User: The target is a thiamine-binding protein domain-containing protein from Archaea.

Target sequence: MIIAELKIVPLGVSGTSLSSYVSKAVKEIKNSGVEYQVHATGTVIEAPSVEKVLKVTRKAHKAVLEAGAPRAITTLTFDERTDKEEKMSDRVKKSPSKIVKIHL

Starting nanobody: QVQLAESGGGLVQPGGSLRLSCSASGGISRFSLMGWYRQAPGKQRELVASIITKDGVRTNYADSVKGRFTISRDNVEKRVYLEMNNLKPEDTAVYYCNADDDYDDYWGQGTQVTVSS

This is the structural model for those sequences.
């Protein structure tokens, strides 16, 4: 299993419509079947592989553009551990400072 | 080629139960994630439930089915099941099995579930 943090920032849109673009991205993550948790700074995803994270990320990024945003910046951070198995809740509880990301 | 076969659909009264089954040619061990999706007429296909195939423990459910539906796999990794309890008319749809090997998605032909008095 791999834990990743996904952040998508729609650009060139009104501030009052930002949440509608972000919700389209979250809908794609939800519909992918992976476990996820939405935070103020991004969405944490638990997936079986890096490849699955990338597939989900592509769909979420495209959803923002297809909804009408003229530009999107997407940041993806992987947290993969091979010496033991961890769950998303374990990472969030043990290292809460690791969840805070700077928006671009 | 991967072949997915769904079974167990049918007509049931409100409050009734059905158990869907999905089998994969060659078994399910090559897939990392399997799930059930449904599509009602005129609507988009939506996730109902998913399971991490290798551990058989990590699951996700649509909010509309939590507490009523249970996804599981068999002990020899050949099938994935969806137990549907307390069925409602809004659960009426074609139910599709999906299998994901992280590169490609594979879909079954679908099985009709109709909840009607």
């Amino acid at each position: 299993m791999i834990i990743a943090e996904l952040k998508i920032v729609p650009l060139g849109v009104s501030g009052t419509s930002l949440s509608s673009y972000v919700s389209k991205a979250v809908k794609e993550i939800k519909n992918s079947g992976v476990e996820y948790q939405v935070h103020a700074t991004g969405t944490v995803i638990e997936a079986p592989s890096v490849e699955k994270v990338l597939k989900v990320t592509r769909k979420a990024h495209k959803a923002v553009l297809e909804a009408g945003a003229p530009r999107a910046i997407t940041t993806l951070t992987f947290d993969e551990r091979t010496d033991k198995e961890e769950k998303m809740s374990d990472r969030v509880k043990k290292s809460p400072s690791k969840i805070v990301k700077i928006h671009l | 080629q991967v072949q997915l076969a769904e079974s167990g659909g049918g007509l049931v009264q409100p409050g009734g139960s059905l158990r869907l089954s999905c089998s994969a040619s060659g078994g399910i061990s090559r897939f990392s994630l399997m799930g059930w999706y449904r599509q009602a007429p005129g609507k988009q296909r939506e996730l109902v439930a998913s399971i991490i195939t290798k551990d058989g423990v990590r699951t996700n459910y649509a909010d509309s089915v939590k507490g009523r539906f249970t996804i599981s796999r068999d002990n020899v990794e050949k099938r994935v099941y969806l137990e549907m309890n307390n069925l409602k008319p809004e659960d009426t749809a074609v139910y599709y099995c999906n299998a994901d090997d992280d590169y490609d998605d594979y879909w079954g032909q679908g099985t009709q579930v109709t909840v009607s008095s």

Reply: Every structure and effect on binding discussed here comes from computation rather than measurement.

User: What does Ser50→Pro + Asp102→Tyr + Tyr103→His do to the nanobody?

Reply: The mutant is predicted to bind more weakly than the start and cannot be placed reliably. Originally, Ser50 hydrogen-bonds to the backbone of target Gly33, Asp102 bonds to target Ser49, and Tyr103 rests against target Glu51. Proline cannot donate a hydrogen bond, which may contribute.

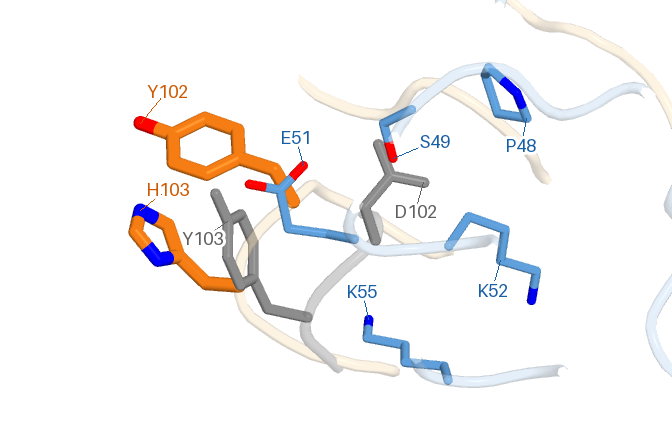
Asp102→Tyr + Tyr103→His, old side chains gray and new orange, with target Ser49, Glu51 and Lys52 in blue. Here and below, any dashes link polar atoms that lie close in one sampled model; the discussion ignores those that don't recur across predictions.

User: And Ser50→Gln + Asp100→Ala?

Reply: Predicted binding is far weaker, with no dependable pose. Alanine cannot keep the salt bridges from CDR3's Asp100 to Lys52 and Lys55 on a target helix, and glutamine may be too long beside target Gly33.

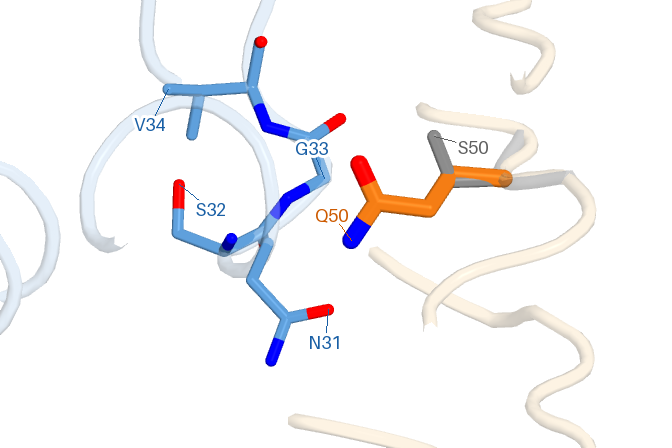
Ser50→Gln, laid onto the earlier pose near target Gly33 and Val34.

User: What about Ser50→Asn + Asp102→Trp + Tyr103→Ser?

Reply: This is also predicted to bind far more weakly, and its placement is uncertain. Tryptophan may crowd target Ser49, while serine offers target Glu51 much less surface than tyrosine does.

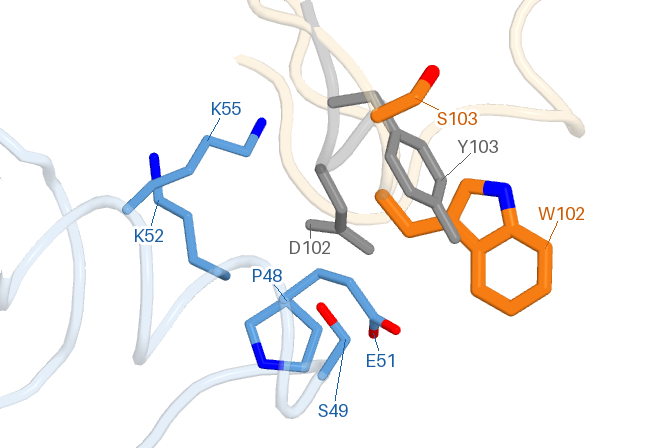
Asp102→Trp + Tyr103→Ser beside target Ser49, Glu51 and Lys52.

User: Leu33→Asp + Asp102→Asn?

Reply: Much weaker binding is predicted, without a settled pose. Leu33 in CDR1 lies against target Gly33, and burying a charge there is probably costly. The start remains the working design.

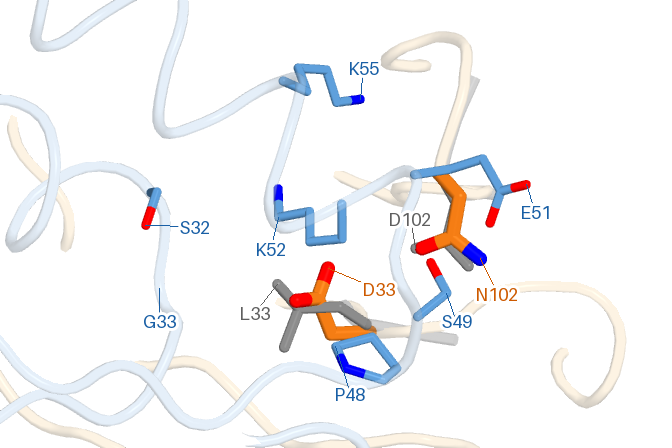
Leu33→Asp + Asp102→Asn on the earlier pose, near target Gly33 and Ser49.

User: How does Arg58→Leu + Asp104→Glu + Asp105→Ile fare?

Reply: It is predicted to bind far more weakly, and its contacts are unresolved. Arg58 in CDR2 pairs with target Glu46 and Glu85, and Asp105 with target Lys55 and Lys59. Hydrophobic replacements cannot form those salt bridges, which likely matters more than lengthening the peripheral Asp104.

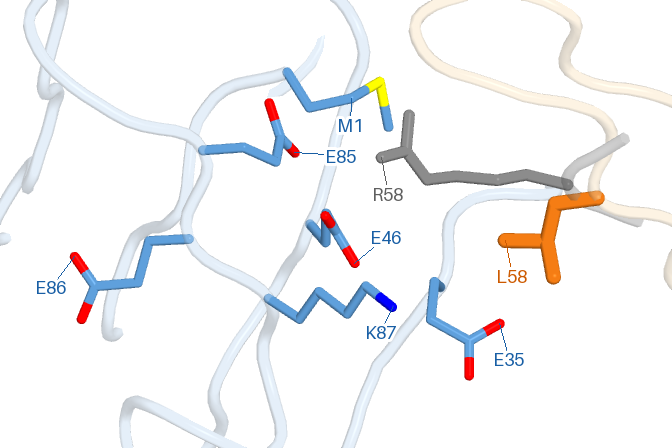
Arg58→Leu near target Met1, Glu46 and Glu85.

User: And Asp100→Asn + Tyr103→His?

Reply: This mutant is predicted to bind more tightly and becomes the working design. Asn100 trades the salt bridges to target Lys52 and Lys55 for contact with target Pro48, while His103 only grazes target Ser49 and Glu51. The pose shifts: Leu33 gains target Val34 and Pro48, and Tyr37 bonds to the backbone of target Ser32, though Ile52 and Arg58 leave target Met1. The new seating may outweigh the lost charge pairs.

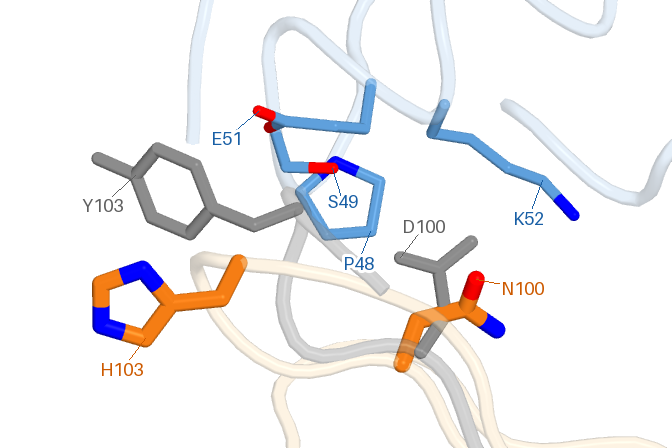
Asp100→Asn + Tyr103→His near target Pro48 and Glu51, with the old binder laid onto the new pose.

User: What happens with Lys54→Glu + Arg58→Val?

Reply: Modelled binding is far weaker, with no trustworthy placement. Lys54 has no steady contact, so the likelier cause is losing Arg58, which lies along target Glu35 and pairs with target Glu46.

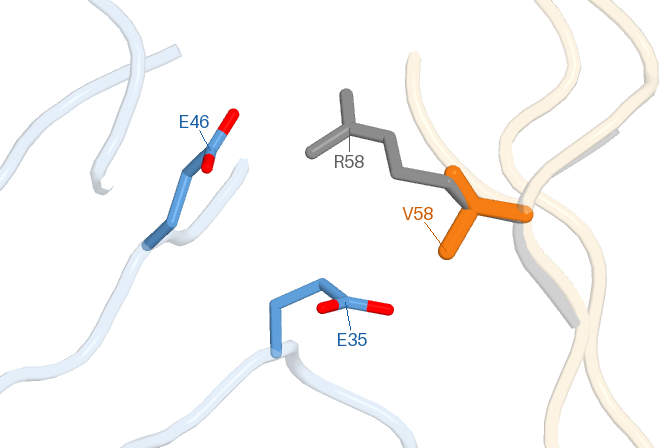
Arg58→Val on the earlier pose, facing target Glu35 and Glu46.

User: Ile52→Val + Arg58→Trp + Asp104→Glu?

Reply: Again the mutant is predicted to bind far more weakly, in no clear orientation. Valine shortens a side chain touching target Glu35, and glutamate lengthens one paired with target Lys55. Tryptophan supplies bulk without charge, probably a poor match for target Glu46.

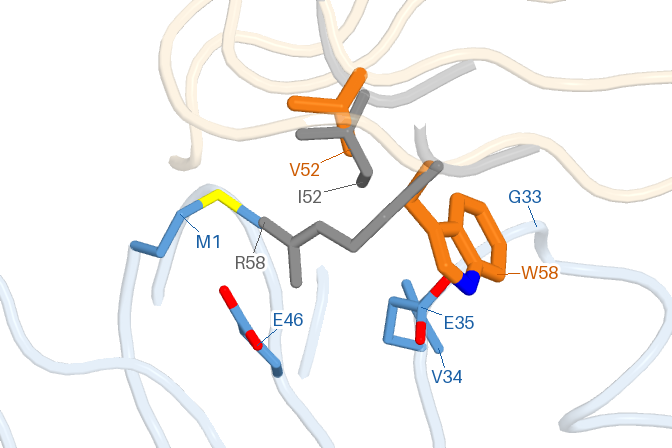
Ile52→Val + Arg58→Trp on the earlier pose, near target Glu35 and Glu46.

User: What about Ser50→Asn + His103→Glu?

Reply: Binding is predicted to weaken sharply, and the pose is uncertain. Glu103 may be repelled by target Glu51, which histidine brushes. That cannot be separated from any disturbance of Ser50's bond to target Gly33.

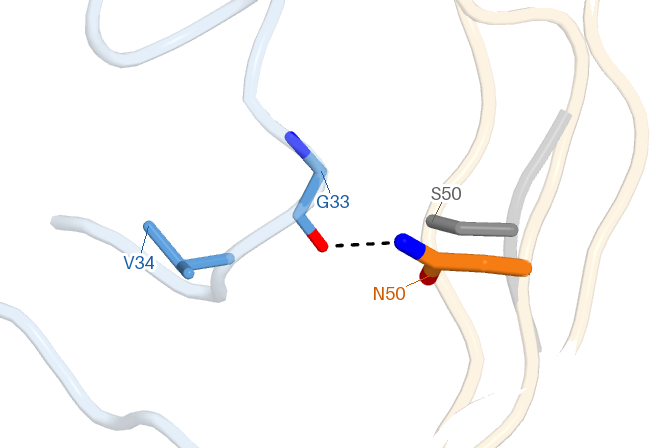
Ser50→Asn beside target Gly33 and Val34.

User: And Ser32→Glu + His103→Tyr?

Reply: It is predicted to bind more weakly. Glu32 meets target Pro48 and hydrogen-bonds to target Ser49, where serine has little contact, while Tyr103 only skims target Lys55. However, Leu33 loses target Val34 and Pro48, and Tyr37 its bond to target Ser32, suggesting that those contacts are worth more.

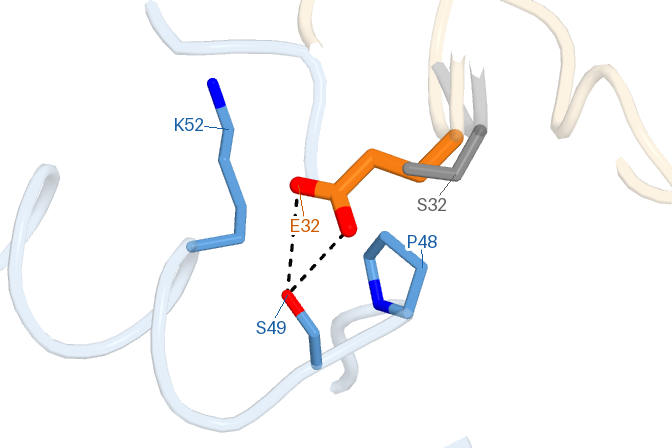
Ser32→Glu near target Pro48 and Ser49, with the old binder laid onto the new pose.

User: Leu33→Trp + Lys54→Gln?

Reply: The prediction is much weaker binding, with no reliable pose. Leu33 nestles among target Gly33, Val34 and Pro48, where an indole ring may not fit. Lys54 has no steady contact to lose.

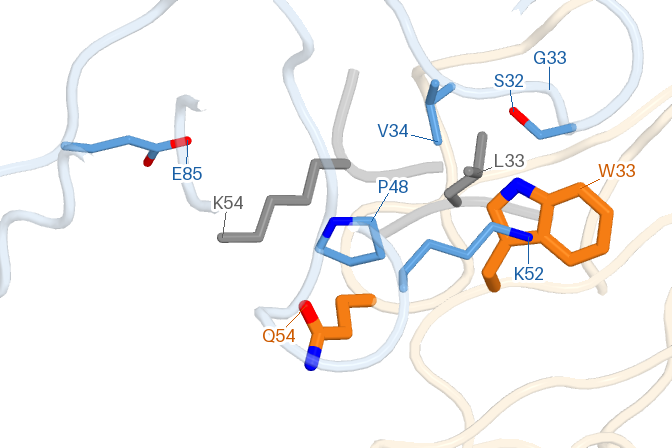
Leu33→Trp + Lys54→Gln with target Val34, Pro48 and Glu85.

User: What does Met34→Val + Asp102→Ser do?

Reply: Tighter binding is predicted, and both swaps join the working design. Binder residue 34 has no steady target contact before or after, and Ser102, like aspartate, only brushes target Pro48 and Ser49. Elsewhere, Lys54 reaches target Met1, Arg58 pairs with target Glu35, and Asn100 bonds to target Lys52, though Asn60 loses its bond to target Glu35. Removing an acid near target Glu51 may help, or valine may act indirectly.

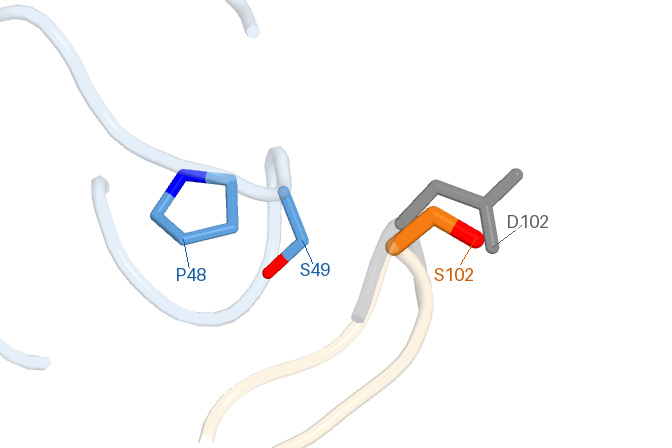
Asp102→Ser beside target Pro48 and Ser49.

User: And Leu33→Ile + Arg58→Thr + Asp105→Phe?

Reply: This is predicted to bind far more weakly and has no clear placement. The swaps remove the charges that pair with target Glu35, Glu46 and Lys55, a plausible cause. Isoleucine's branching may also fit poorly against target Val34 and Pro48.

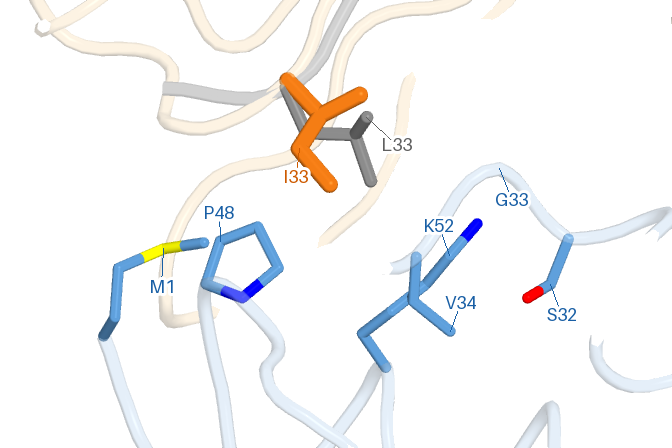
Leu33→Ile on the earlier pose, among target Gly33, Val34 and Pro48.

User: Ser32→Ile + Asn98→Arg?

Reply: Computed binding is far weaker, and the pose is unresolved. Both original residues touch the target only lightly, so lost contacts explain little. Arginine might be repelled by nearby target Lys52.

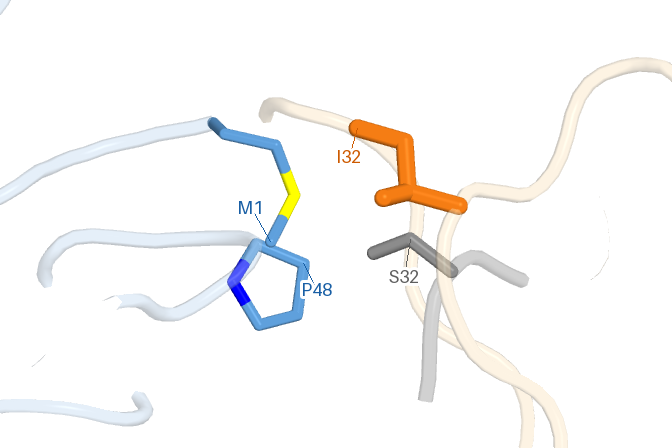
Ser32→Ile near target Met1 and Pro48.

User: How about Lys54→Gly + Asp101→Val + Asp104→Trp?

Reply: It is expected to bind much more weakly, with no settled orientation. In the working design, Lys54 forms a salt bridge with target Glu85 and Asp104 with target Lys55, while Asp101 skims target Pro48 and Ser49. Losing those bridges may explain the drop.

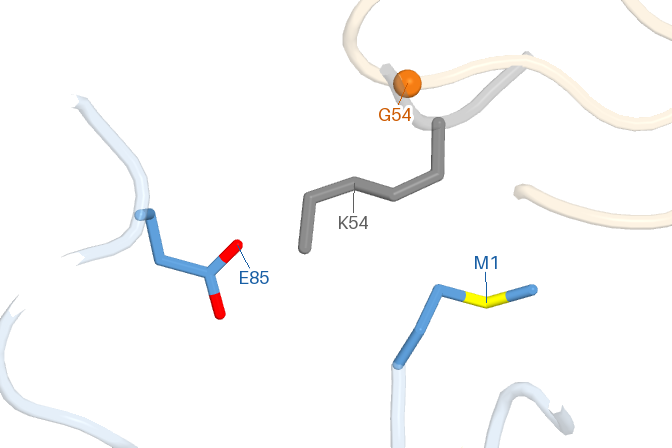
Lys54→Gly on the earlier pose, near target Met1 and Glu85.

User: And Leu33→Met + Ser50→Asn + Asp105→Glu?

Reply: The mutant is predicted to bind more tightly and becomes the working design. Met33 keeps target Val34 and Pro48 but leaves target Gly33, whose backbone bond Asn50 preserves. The longer Glu105 pairs with target Lys52 as well as Lys55, while Asn100 lets go of that Lys52. In the framework, Arg45 and Asn60 gain hydrogen bonds to target Asn31 and Glu35, respectively. Glutamate's reach may help, but no swap is isolated. Asn50's earlier losses presumably reflect its companion swaps or surroundings.

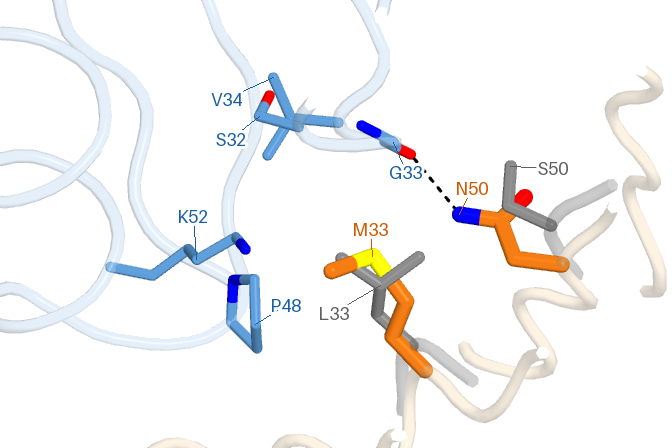
Leu33→Met + Ser50→Asn beside target Gly33, Val34 and Pro48.

User: Ser32→Arg + Asn50→Met + Glu105→Tyr?

Reply: Far weaker binding is predicted, without a dependable pose. Methionine cannot replace Asn50's bond to target Gly33, nor tyrosine the salt bridges to target Lys52 and Lys55. Either loss could matter, as could arginine's bulk near target Pro48.

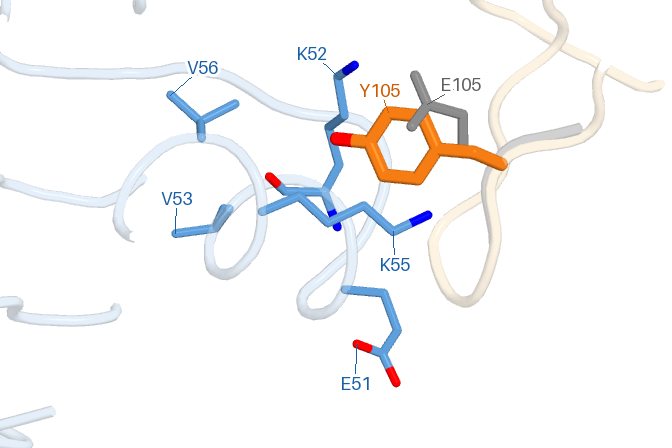
Glu105→Tyr on the earlier pose, near target Lys52 and Lys55.

User: What about Lys54→Ser + Asp55→Tyr + Ser102→Lys?

Reply: It is predicted to bind about as tightly, so the working design stays. Tyr55 removes an acid near target Glu85 and bonds to that residue's backbone, while Ser54 keeps target Met1 but loses target Glu85. These effects may cancel. Lys102, like serine, only grazes target Pro48 and Ser49.

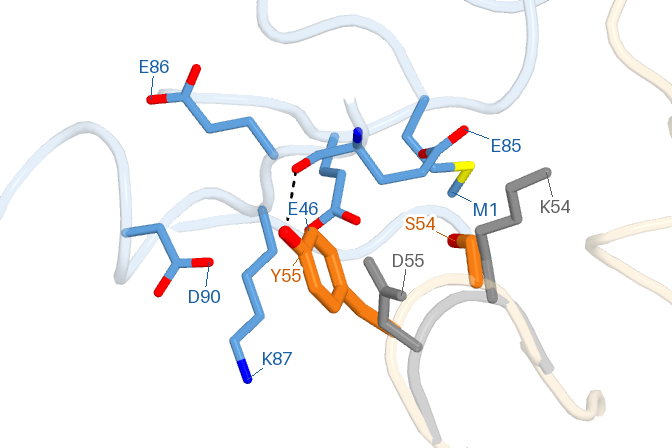
Lys54→Ser + Asp55→Tyr near target Met1, Glu85 and Lys87.

User: And Asn100→Gln + Asp101→Ser?

Reply: This mutant is predicted to bind far more weakly. Gln100 lies against target Lys52 instead of target Pro48, while Ser101 remains peripheral. Met33 loses target Val34, Asn60 its bond to target Glu35, and Glu105 its packing against target Lys52. The longer amide may unsettle the wider interface.

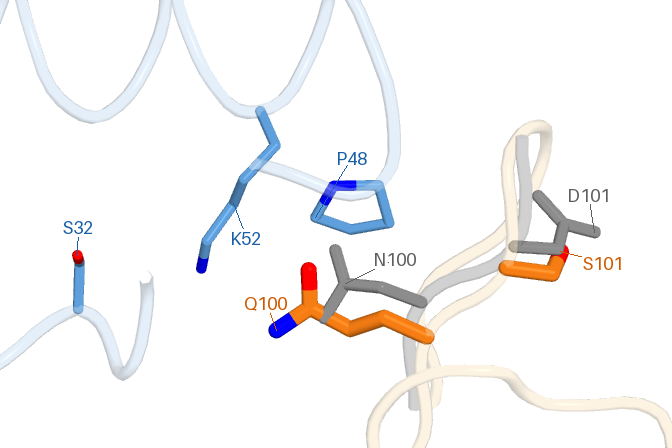
Asn100→Gln + Asp101→Ser near target Pro48 and Lys52.

User: Which design is best overall, and what does this target want?

Reply: The best carries Leu33→Met + Met34→Val + Ser50→Asn + Asp100→Asn + Asp102→Ser + Tyr103→His + Asp105→Glu. It is predicted to bind far more tightly than the start, with a confidently modelled interface.

Its sequence: QVQLAESGGGLVQPGGSLRLSCSASGGISRFSMVGWYRQAPGKQRELVANIITKDGVRTNYADSVKGRFTISRDNVEKRVYLEMNNLKPEDTAVYYCNANDSHDEYWGQGTQVTVSS

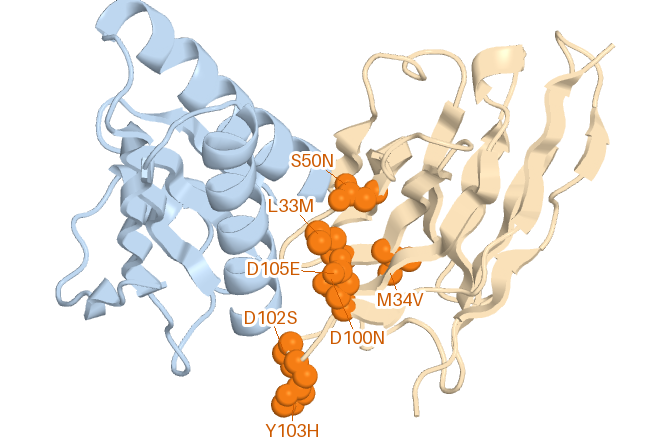
The final complex, target pale blue and binder pale orange, with side chains changed from the start as orange spheres.

Because swaps always come in groups, each position's preference is an inference. The predictions favor leucine or methionine at binder position 33 against target Val34 and Pro48, serine or asparagine at 50 for the backbone of target Gly33, and asparagine at 100 beside target Pro48. Framework residues Tyr37, Arg45 and Leu47 hydrogen-bond to target Asn31. Around this center, complementary charge is favored: Arg58 facing target Glu35 and Glu46, and an acid at 105, with glutamate reaching both target Lys52 and Lys55. Binder positions 54, 55 and 102 tolerate some variation.

The predictions argue against replacing Arg58, removing the acid at 105, putting a charge or large ring at 33, or lengthening the side chains at 50 and 100 beyond asparagine.